Scientist: The target is an Hpt domain-containing protein from Desulfobacterales, possibly a single domain of it: MTDTKNKKEMGQPVFDYEDFLDRIDGDVVLLKEVIEIFLKDTPVLMADLYSAIKSGDTEAVERAAHTLKGATANISAKRMQSLSQHIQLALKEDDVTGLESFIGHFKENFKKLDQVLRDYLV

The starting binder is a nanobody, numbered sequentially along its chain: EVQLVESGGGLVQPGGSLRLSCAASDYTYDLNAMGWYRQAPGKGREFVAAISADGFEDYADSVKGRFTISRDNSKNTVYLQMNSLRAEDTAVYYCAAAKSWYSDPDYWGQGTQVTVSS

Co-folded model of the target and the binder:
Amino acid sequence: MTDTKNKKEMGQPVFDYEDFLDRIDGDVVLLKEVIEIFLKDTPVLMADLYSAIKSGDTEAVERAAHTLKGATANISAKRMQSLSQHIQLALKEDDVTGLESFIGHFKENFKKLDQVLRDYLV
Amino acid sequence: EVQLVESGGGLVQPGGSLRLSCAASDYTYDLNAMGWYRQAPGKGREFVAAISADGFEDYADSVKGRFTISRDNSKNTVYLQMNSLRAEDTAVYYCAAAKSWYSDPDYWGQGTQVTVSS
């Protein structure tokens, strides 16, 4: 099995629909409502993280990453959850110079997640 | 061209252990992420564990606490220590590698069979 043209990306899936749906007992109406709230709220959480990274405020970065980790875990957005955990590890190494690269990763992955999630709102 | 070679699969009883290895043929460049996926018969390929060059580890919930990933960057080799194996761990395990953690895998191995049976 050497040719896998499927879209299995390295690491966690962008959105684990089956995990999320199972946790809300198959309630598709609730699923759509939670997705709408997440898409509305998450840009604000991301802006808080970016602001904290750019200001070099390590405590604010930790809090913002923790909040994003929780929000993304709640809907089984496992890739962005993993990104948020990676920031927490990087802060333990006290390496703030690498944190700005995470901003690009967050923006790119949220764009993918947004596209995937909106398919469930139609 | 990077080639990934897996080893360490086999038949083991429930509760047993196996250690998988995956060596990359071109170890001089940019494999920031290495890890493992598995595929059981009739199912899709699922993420198991991955490790970055800077030591960030990530695990699927189903294996957390039982499996440990590690990496020897000097050999471009990744290992998966699998403890407390269960029947549901039976699958072909594929090594995967990517130049960037948050991108599609650039390379896949041929797979190694792990069978957990009483």
């Amino acid at each position: 099995m050497t040719d896998t043209k499927n879209k299995k990306e390295m690491g966690q899936p962008v959105f684990d629909y089956e995990d999320f749906l199972d946790r809300i007992d198959g309630d598709v109406v609730l699923l759509k409502e939670v997705i709408e709230i997440f898409l509305k709220d998450t840009p604000v959480l991301m802006a808080d993280l970016y602001s904290a990274i750019k200001s070099g405020d390590t405590e604010a970065v930790e809090r913002a990453a923790h909040t994003l980790k929780g929000a993304t875990a709640n809907i089984s957005a496992k890739r962005m959850q993993s990104l948020s955990q990676h920031i927490q590890l990087a802060l333990k190494e006290d390496d703030v110079t690498g944190l700005e690269s995470f901003i690009g990763h967050f923006k790119e992955n949220f764009k993918k997640l947004d596209q995937v999630l909106r398919d469930y709102l139609v | 061209e990077v080639q990934l070679v897996e080893s360490g699969g086999g038949l083991v009883q429930p509760g047993g252990s196996l250690r998988l290895s995956c060596a990359a043929s071109d170890y001089t460049y940019d494999l920031n992420a290495m890890g493992w996926y598995r595929q059981a018969p009739g199912k899709g390929r699922e993420f198991v564990a991955a490790i970055s060059a800077d030591g960030f580890e990530d695990y699927a919930d189903s294996v957390k606490g039982r499996f440990t990933i590690s990496r020897d960057n000097s050999k471009n080799t990744v290992y998966l220590q699998m403890n407390s194996l269960r029947a549901e761990d039976t699958a072909v395990y594929y090594c995967a590698a990517a130049k960037s953690w948050y991108s599609d895998p650039d390379y896949w191995g041929q797979g190694t069979q792990v069978t957990v049976s009483s």

Where does it sit?

Colleague: It spans a target loop, N6 to Q12, and a helical face that includes R79, S82, L83, H86, F102 and H105. The binder's framework and CDR3 gather around target M10, while CDR2 reaches target Q12, S82 and H86. All structures and binding effects here are computed predictions, not measurements.

Scientist: Is the combination D58H, Y59F and A98V affinity-enhancing, affinity-reducing or neutral?

Colleague: Strongly affinity-reducing, by prediction. In the parent sequence, meaning the best design so far, CDR2's D58 hydrogen-bonds to target Q12 and S82, Y59 bonds to Q12 through its backbone, and CDR3's A98 rests against target M10. The variant has no reliable pose, so no single mutation can be blamed.

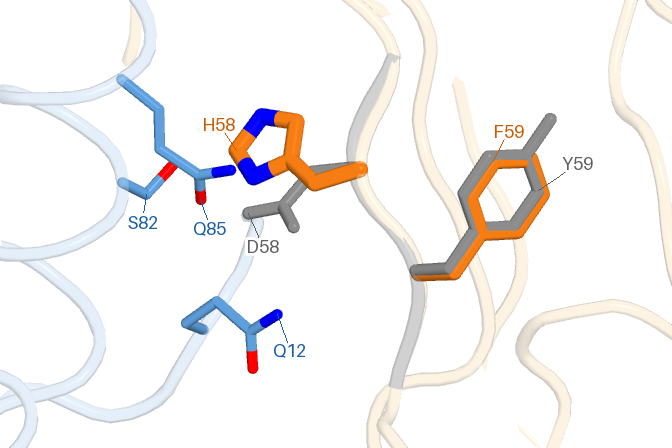
D58H and Y59F on the parent's pose near target Q12, S82 and Q85, with old side chains gray, new ones orange and target residues blue. These views use one predicted model apiece and draw its polar contacts as dashes; the text follows the consensus of the predictions, so the two can differ.

Scientist: Do S52A and W101I strengthen binding?

Colleague: Yes, predicted binding is stronger, and both enter the parent sequence. CDR2 position 52 grazes target H86 either way. In CDR3, tryptophan brushes target M10 and S82, and the smaller isoleucine brushes M10, G11 and H86. Binder A33 loses its packing on M10. These faint contacts don't explain the gain.

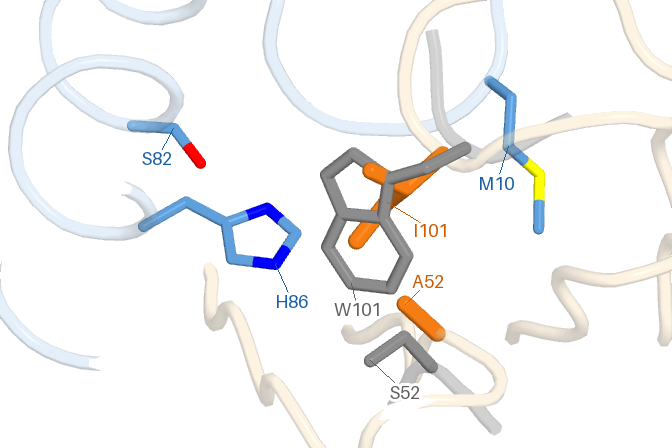
W101I and S52A near target M10, S82 and H86.

Scientist: Does the D54S variant bind more tightly or more loosely than the parent sequence?

Colleague: More loosely, in the model. This CDR2 aspartate hydrogen-bonds to target H86, which serine hardly reaches. The longer, charged side chain probably makes a better partner for histidine.

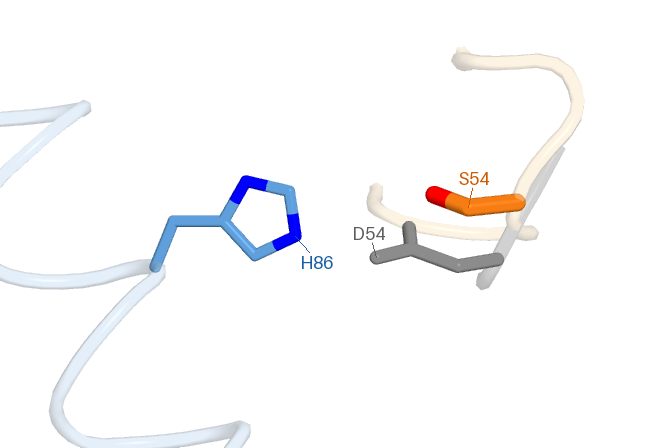
D54S beside target H86.

Scientist: True or false: D104E would outperform the parent sequence.

Colleague: True, as predicted, and it is carried forward. The CDR3 aspartate only skims target K8, E9 and M10, whereas glutamate packs against K8, plausibly helped by extra reach toward a positive residue. The pose also shifts: binder A50 gains target M10 and binder F56 gains S82 and L83, while binder Y37 loses its bonds to the target loop's backbone. The benefit may not be purely local.

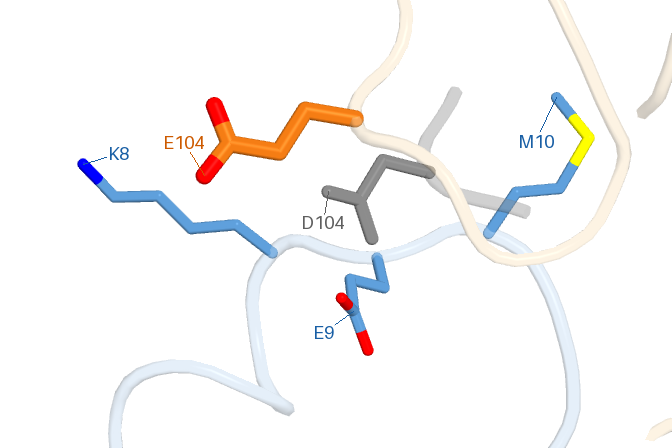
D104E near target K8, E9 and M10.

Scientist: Are A33Y, I101H and Y102R together deleterious?

Colleague: Yes, severely so in the prediction. In the parent, CDR1's A33 and CDR3's I101 touch the target lightly, while Y102 lies against target G11, R79 and L83. No dependable pose emerges for the variant. Arginine near target R79 might be repelled, but the other mutations could matter too.

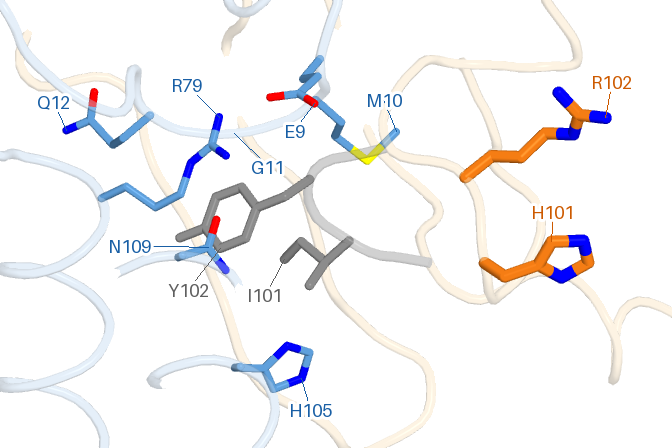
Y102R and I101H on the parent's pose near target M10, G11, R79 and H105.

Scientist: How would you classify S100W?

Colleague: As affinity-reducing, in the model. This CDR3 serine has no steady contact, and tryptophan reaches target S101, F102 and H105. However, binder F56 loses target L83 and F102, and binder D58 loses its bond to S82. The new ring seems to win its contacts at CDR2's expense.

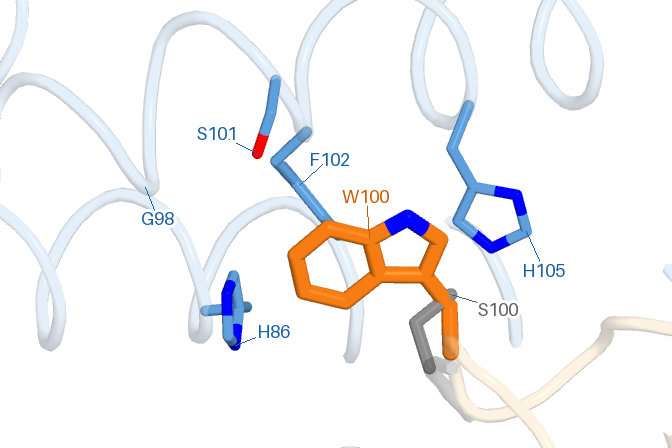
S100W near target S101, F102 and H105, with the parent laid onto the new pose.

Scientist: Do F56V and D58T strengthen binding?

Colleague: No, predicted binding is far weaker, with no convincing pose. In the parent's CDR2, F56 covers target S82, L83, H86 and F102, while D58 bonds to Q12 and S82. The mutations remove a ring and a charge at once, and either loss could be costly.

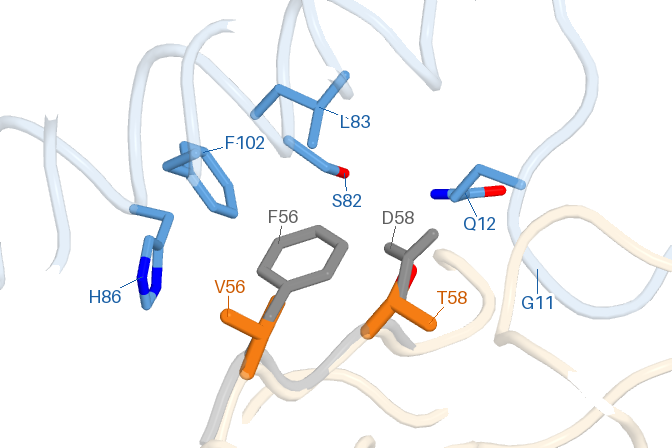
F56V and D58T on the parent's pose near target Q12, S82, L83, H86 and F102.

Scientist: Tighter or looser with Y102D, S103Y and P105M?

Colleague: Much looser, by prediction, and the variant can't be placed with confidence. In the parent's CDR3, Y102 meets target G11, R79 and L83, S103 pairs backbones with target M10, and P105 skims K8 and M10. Moving the aromatic ring along by one position doesn't preserve the fit in this combination.

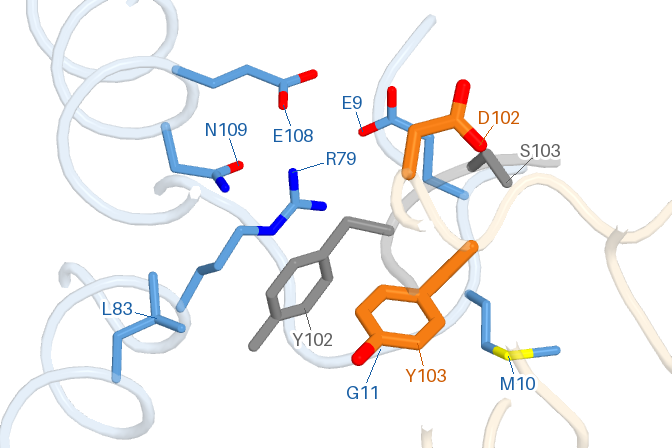
Y102D and S103Y on the parent's pose near target M10, G11, R79 and L83.

Scientist: True or false: Y102T would outperform the parent sequence.

Colleague: False, it is predicted to underperform badly. Threonine gives up the tyrosine's contacts with target G11, R79 and L83, bonding instead to target E108 and, through its backbone, K112. Those polar contacts apparently can't replace a broad ring lying between the target's loop and helix.

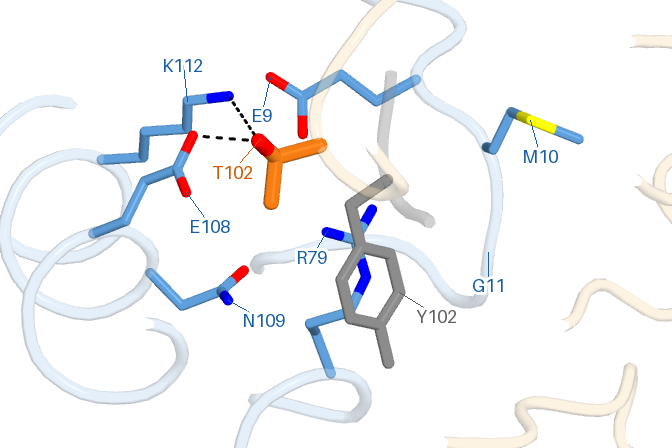
Y102T near target G11, R79, E108 and K112.

Scientist: Is Y29S deleterious?

Colleague: No, it is predicted to be neutral, and the parent sequence stays. Neither residue makes lasting target contact from this CDR1 position, which would explain the indifference.

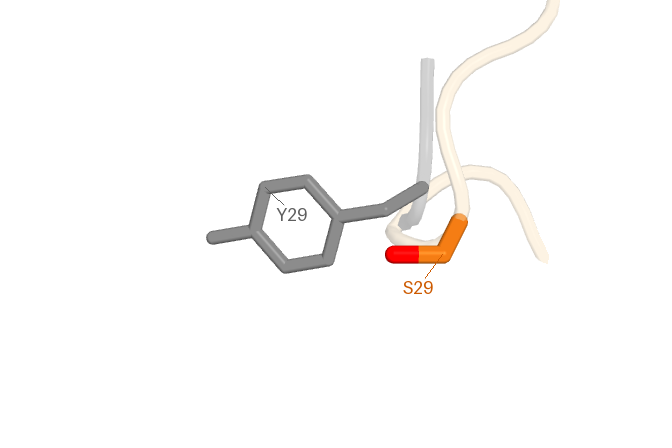
Y29S, with no target residue close enough to show.

Scientist: How do D54S, D58R and I101L classify together?

Colleague: As strongly affinity-reducing in the model, with no trustworthy pose. In this parent, binder D54 bonds to target H105, D58 bonds to Q12 and S82, and I101 grazes H105. D54S already hurt alone in an earlier step. Reversing the charge at binder position 58 may add to the damage.

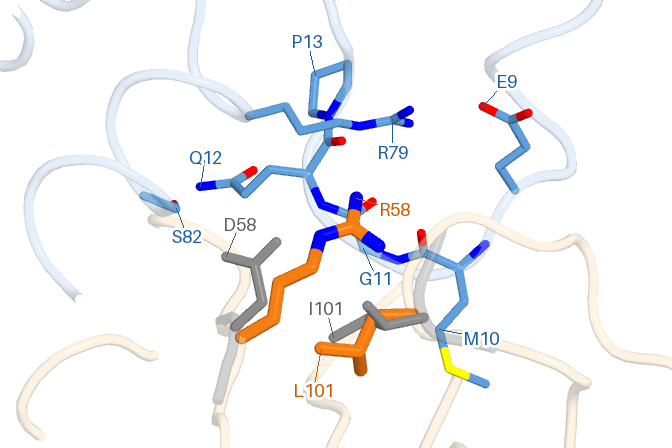
D58R and I101L on the parent's pose near target M10, Q12, R79 and S82.

Scientist: Do A96G, I101V and E104D strengthen binding?

Colleague: No, computed binding is much weaker. All three shorten CDR3 side chains. Position 96 still grazes target M10, valine brushes M10 and G11 instead of H105, and aspartate loses the packing on K8. The pose shifts, pulling binder A50 off M10 and F56 off target L83 and F102. This fits the earlier preference for glutamate, without isolating it.

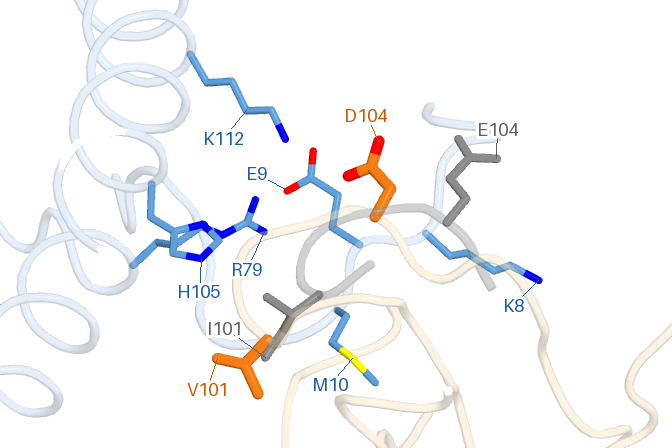
E104D and I101V near target K8, E9, M10 and H105.

Scientist: More tightly or more loosely with Y59R, Y102H and S103Q?

Colleague: More loosely, as modelled. Binder positions 59 and 103 keep their backbone bonds to target Q12 and M10, and the glutamine adds packing on target H105. The histidine retains target L83 and reaches H86 and H105, but leaves G11 and R79. Losing that bridge to the loop may be the cost.

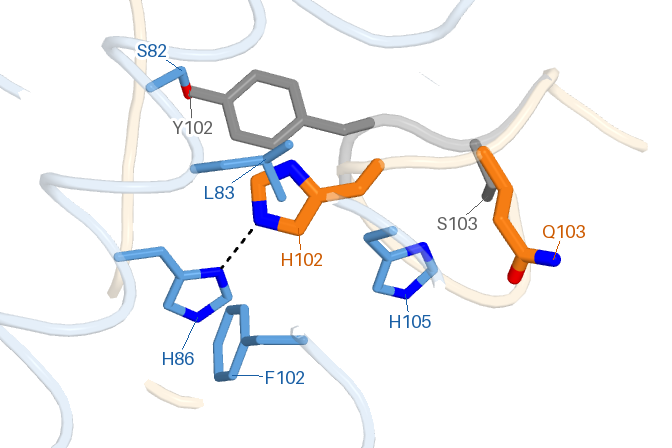
Y102H and S103Q near target L83, H86 and H105, with the parent laid onto the new pose.

Scientist: True or false: F56Y would outperform the parent sequence.

Colleague: False, it is expected to underperform. Tyrosine bonds to target S82 and lies against Q85, H86 and L89, leaving L83 and F102. The pose shifts, and binder D58 loses its bond to the backbone of target Q12. The added hydroxyl seems to draw the ring away from a nonpolar patch that suits phenylalanine.

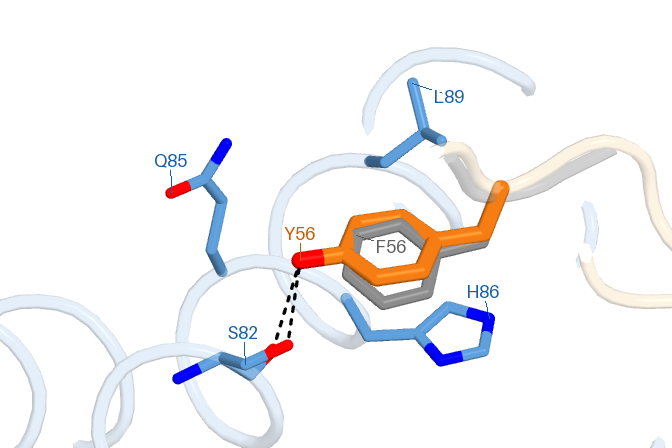
F56Y near target S82, Q85, H86 and L89, with the parent laid onto the new pose.

Scientist: Is A96L deleterious?

Colleague: Yes, by prediction. At the base of CDR3, leucine packs against target M10, which alanine only grazes. But binder Y37 loses M10 and binder Y102 loses target L83, so the extra bulk may displace useful contacts.

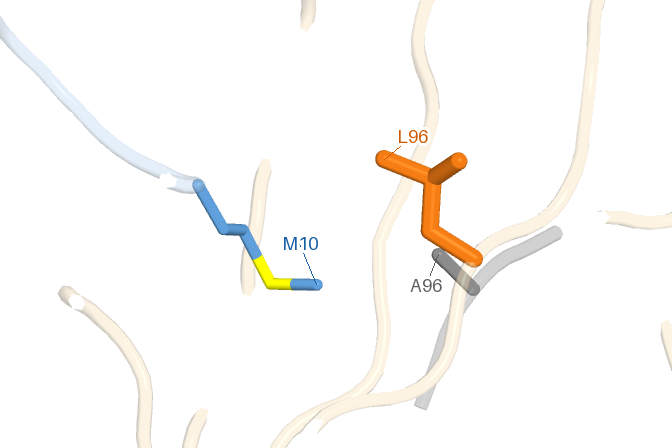
A96L beside target M10.

Scientist: How would you classify A50V, E57T and P105V together?

Colleague: As affinity-enhancing in the prediction, and all three join the parent sequence. In CDR2, V50 adds target G11 to its M10 contact, and T57 grazes H86, where glutamate had no steady contact. In CDR3, V105 packs against target K8 and M10, which proline only skimmed, and pairs backbones with K8. Framework Y37 and R45 also gain bonds to the target loop, though binder F56 loses S82 and L83. This step can't apportion the credit.

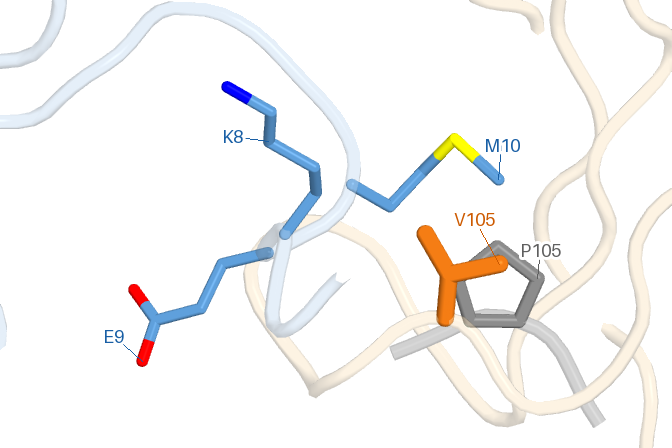
P105V near target K8, E9 and M10.

Scientist: Does V105P strengthen binding?

Colleague: No, predicted binding drops sharply. Proline keeps target M10 but loses both the packing and the backbone bond with K8. It has no amide hydrogen to donate and restricts the backbone, either of which could spoil that pairing. This reversal shows that valine matters to the new parent's prediction.

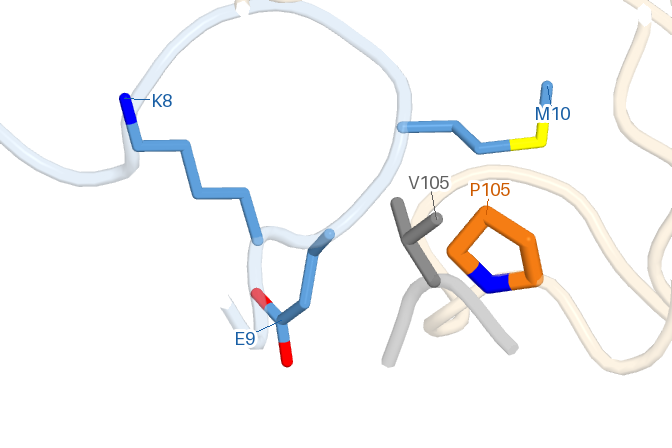
V105P near target K8, E9 and M10.

Scientist: Tighter or looser with F56L?

Colleague: Far looser, in the model. Leucine keeps target H86 but loses F102, and binder I101 comes away from target M10 and H105. Since tyrosine also loses F102 and fares worse, this spot seems to favor a flat, nonpolar ring.

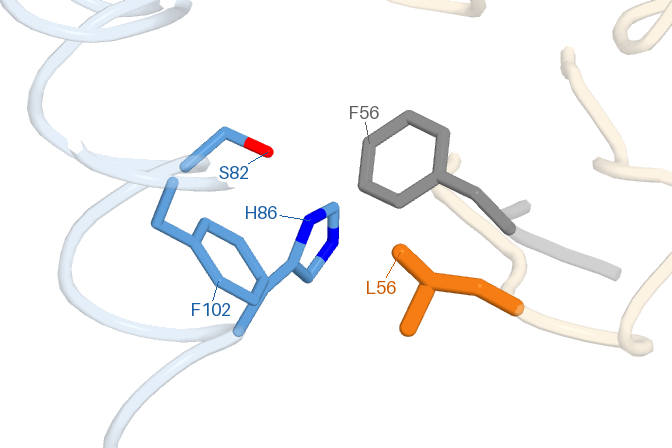
F56L near target S82, H86 and F102.

Scientist: True or false: A33F with Y102F would outperform the parent sequence.

Colleague: False, it is predicted to fall far short. Binder F33 packs against target M10, which alanine only grazed. Phenylalanine at binder position 102 keeps most of the tyrosine's contacts, but loses target H105 and gains a backbone bond to K112. Binder V50 loses G11, and F56 loses target F102. Crowding around M10 or the missing hydroxyl could be responsible.

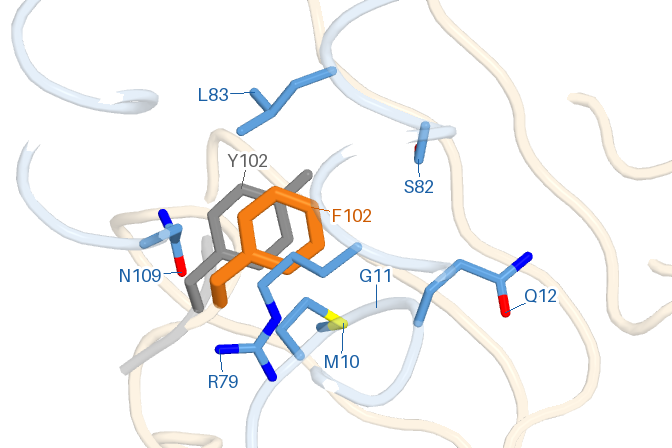
Y102F near target M10, G11, R79 and L83.

Scientist: Which design comes out best overall?

Colleague: The one carrying A50V, S52A, E57T, W101I, D104E and P105V. It is predicted to bind far better than the start, with a moderately confident interface: EVQLVESGGGLVQPGGSLRLSCAASDYTYDLNAMGWYRQAPGKGREFVAVIAADGFTDYADSVKGRFTISRDNSKNTVYLQMNSLRAEDTAVYYCAAAKSIYSEVDYWGQGTQVTVSS

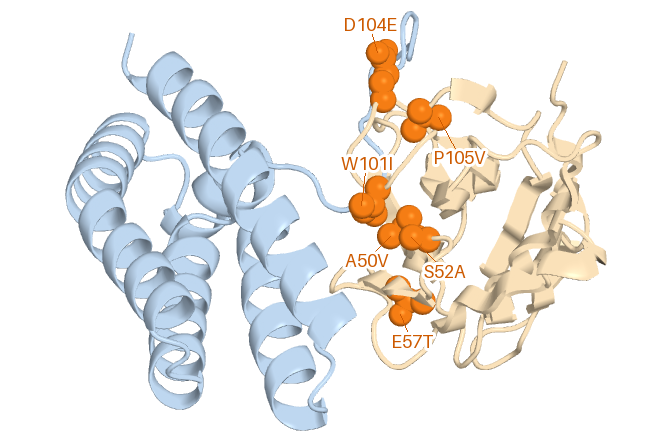
The final complex, with the target pale blue, the binder pale orange and side chains that differ from the start as orange spheres.

Scientist: What does this target want from a binder?

Colleague: The predictions favor gripping its loop and helical face together. Along the loop, binder Y37, R45, Y102, S103 and V105 hydrogen-bond to the stretch from target K8 to G11, largely through backbones, while V50, A98 and I101 surround target M10. Valine is favored over proline at binder position 105, and glutamate over aspartate at 104.

On the helical side, they favor binder F56 against target H86 and F102, binder Y102 reaching across R79 and L83, and aspartate at 54 near the target's histidines. Binder D58 links target Q12 and S82 and looks worth keeping, though it is never mutated alone.

They disfavor bulky residues at binder positions 96 and 100, and swapping the rings at 56 and 102 for smaller or more polar side chains. New contacts tend not to pay when they displace existing ones.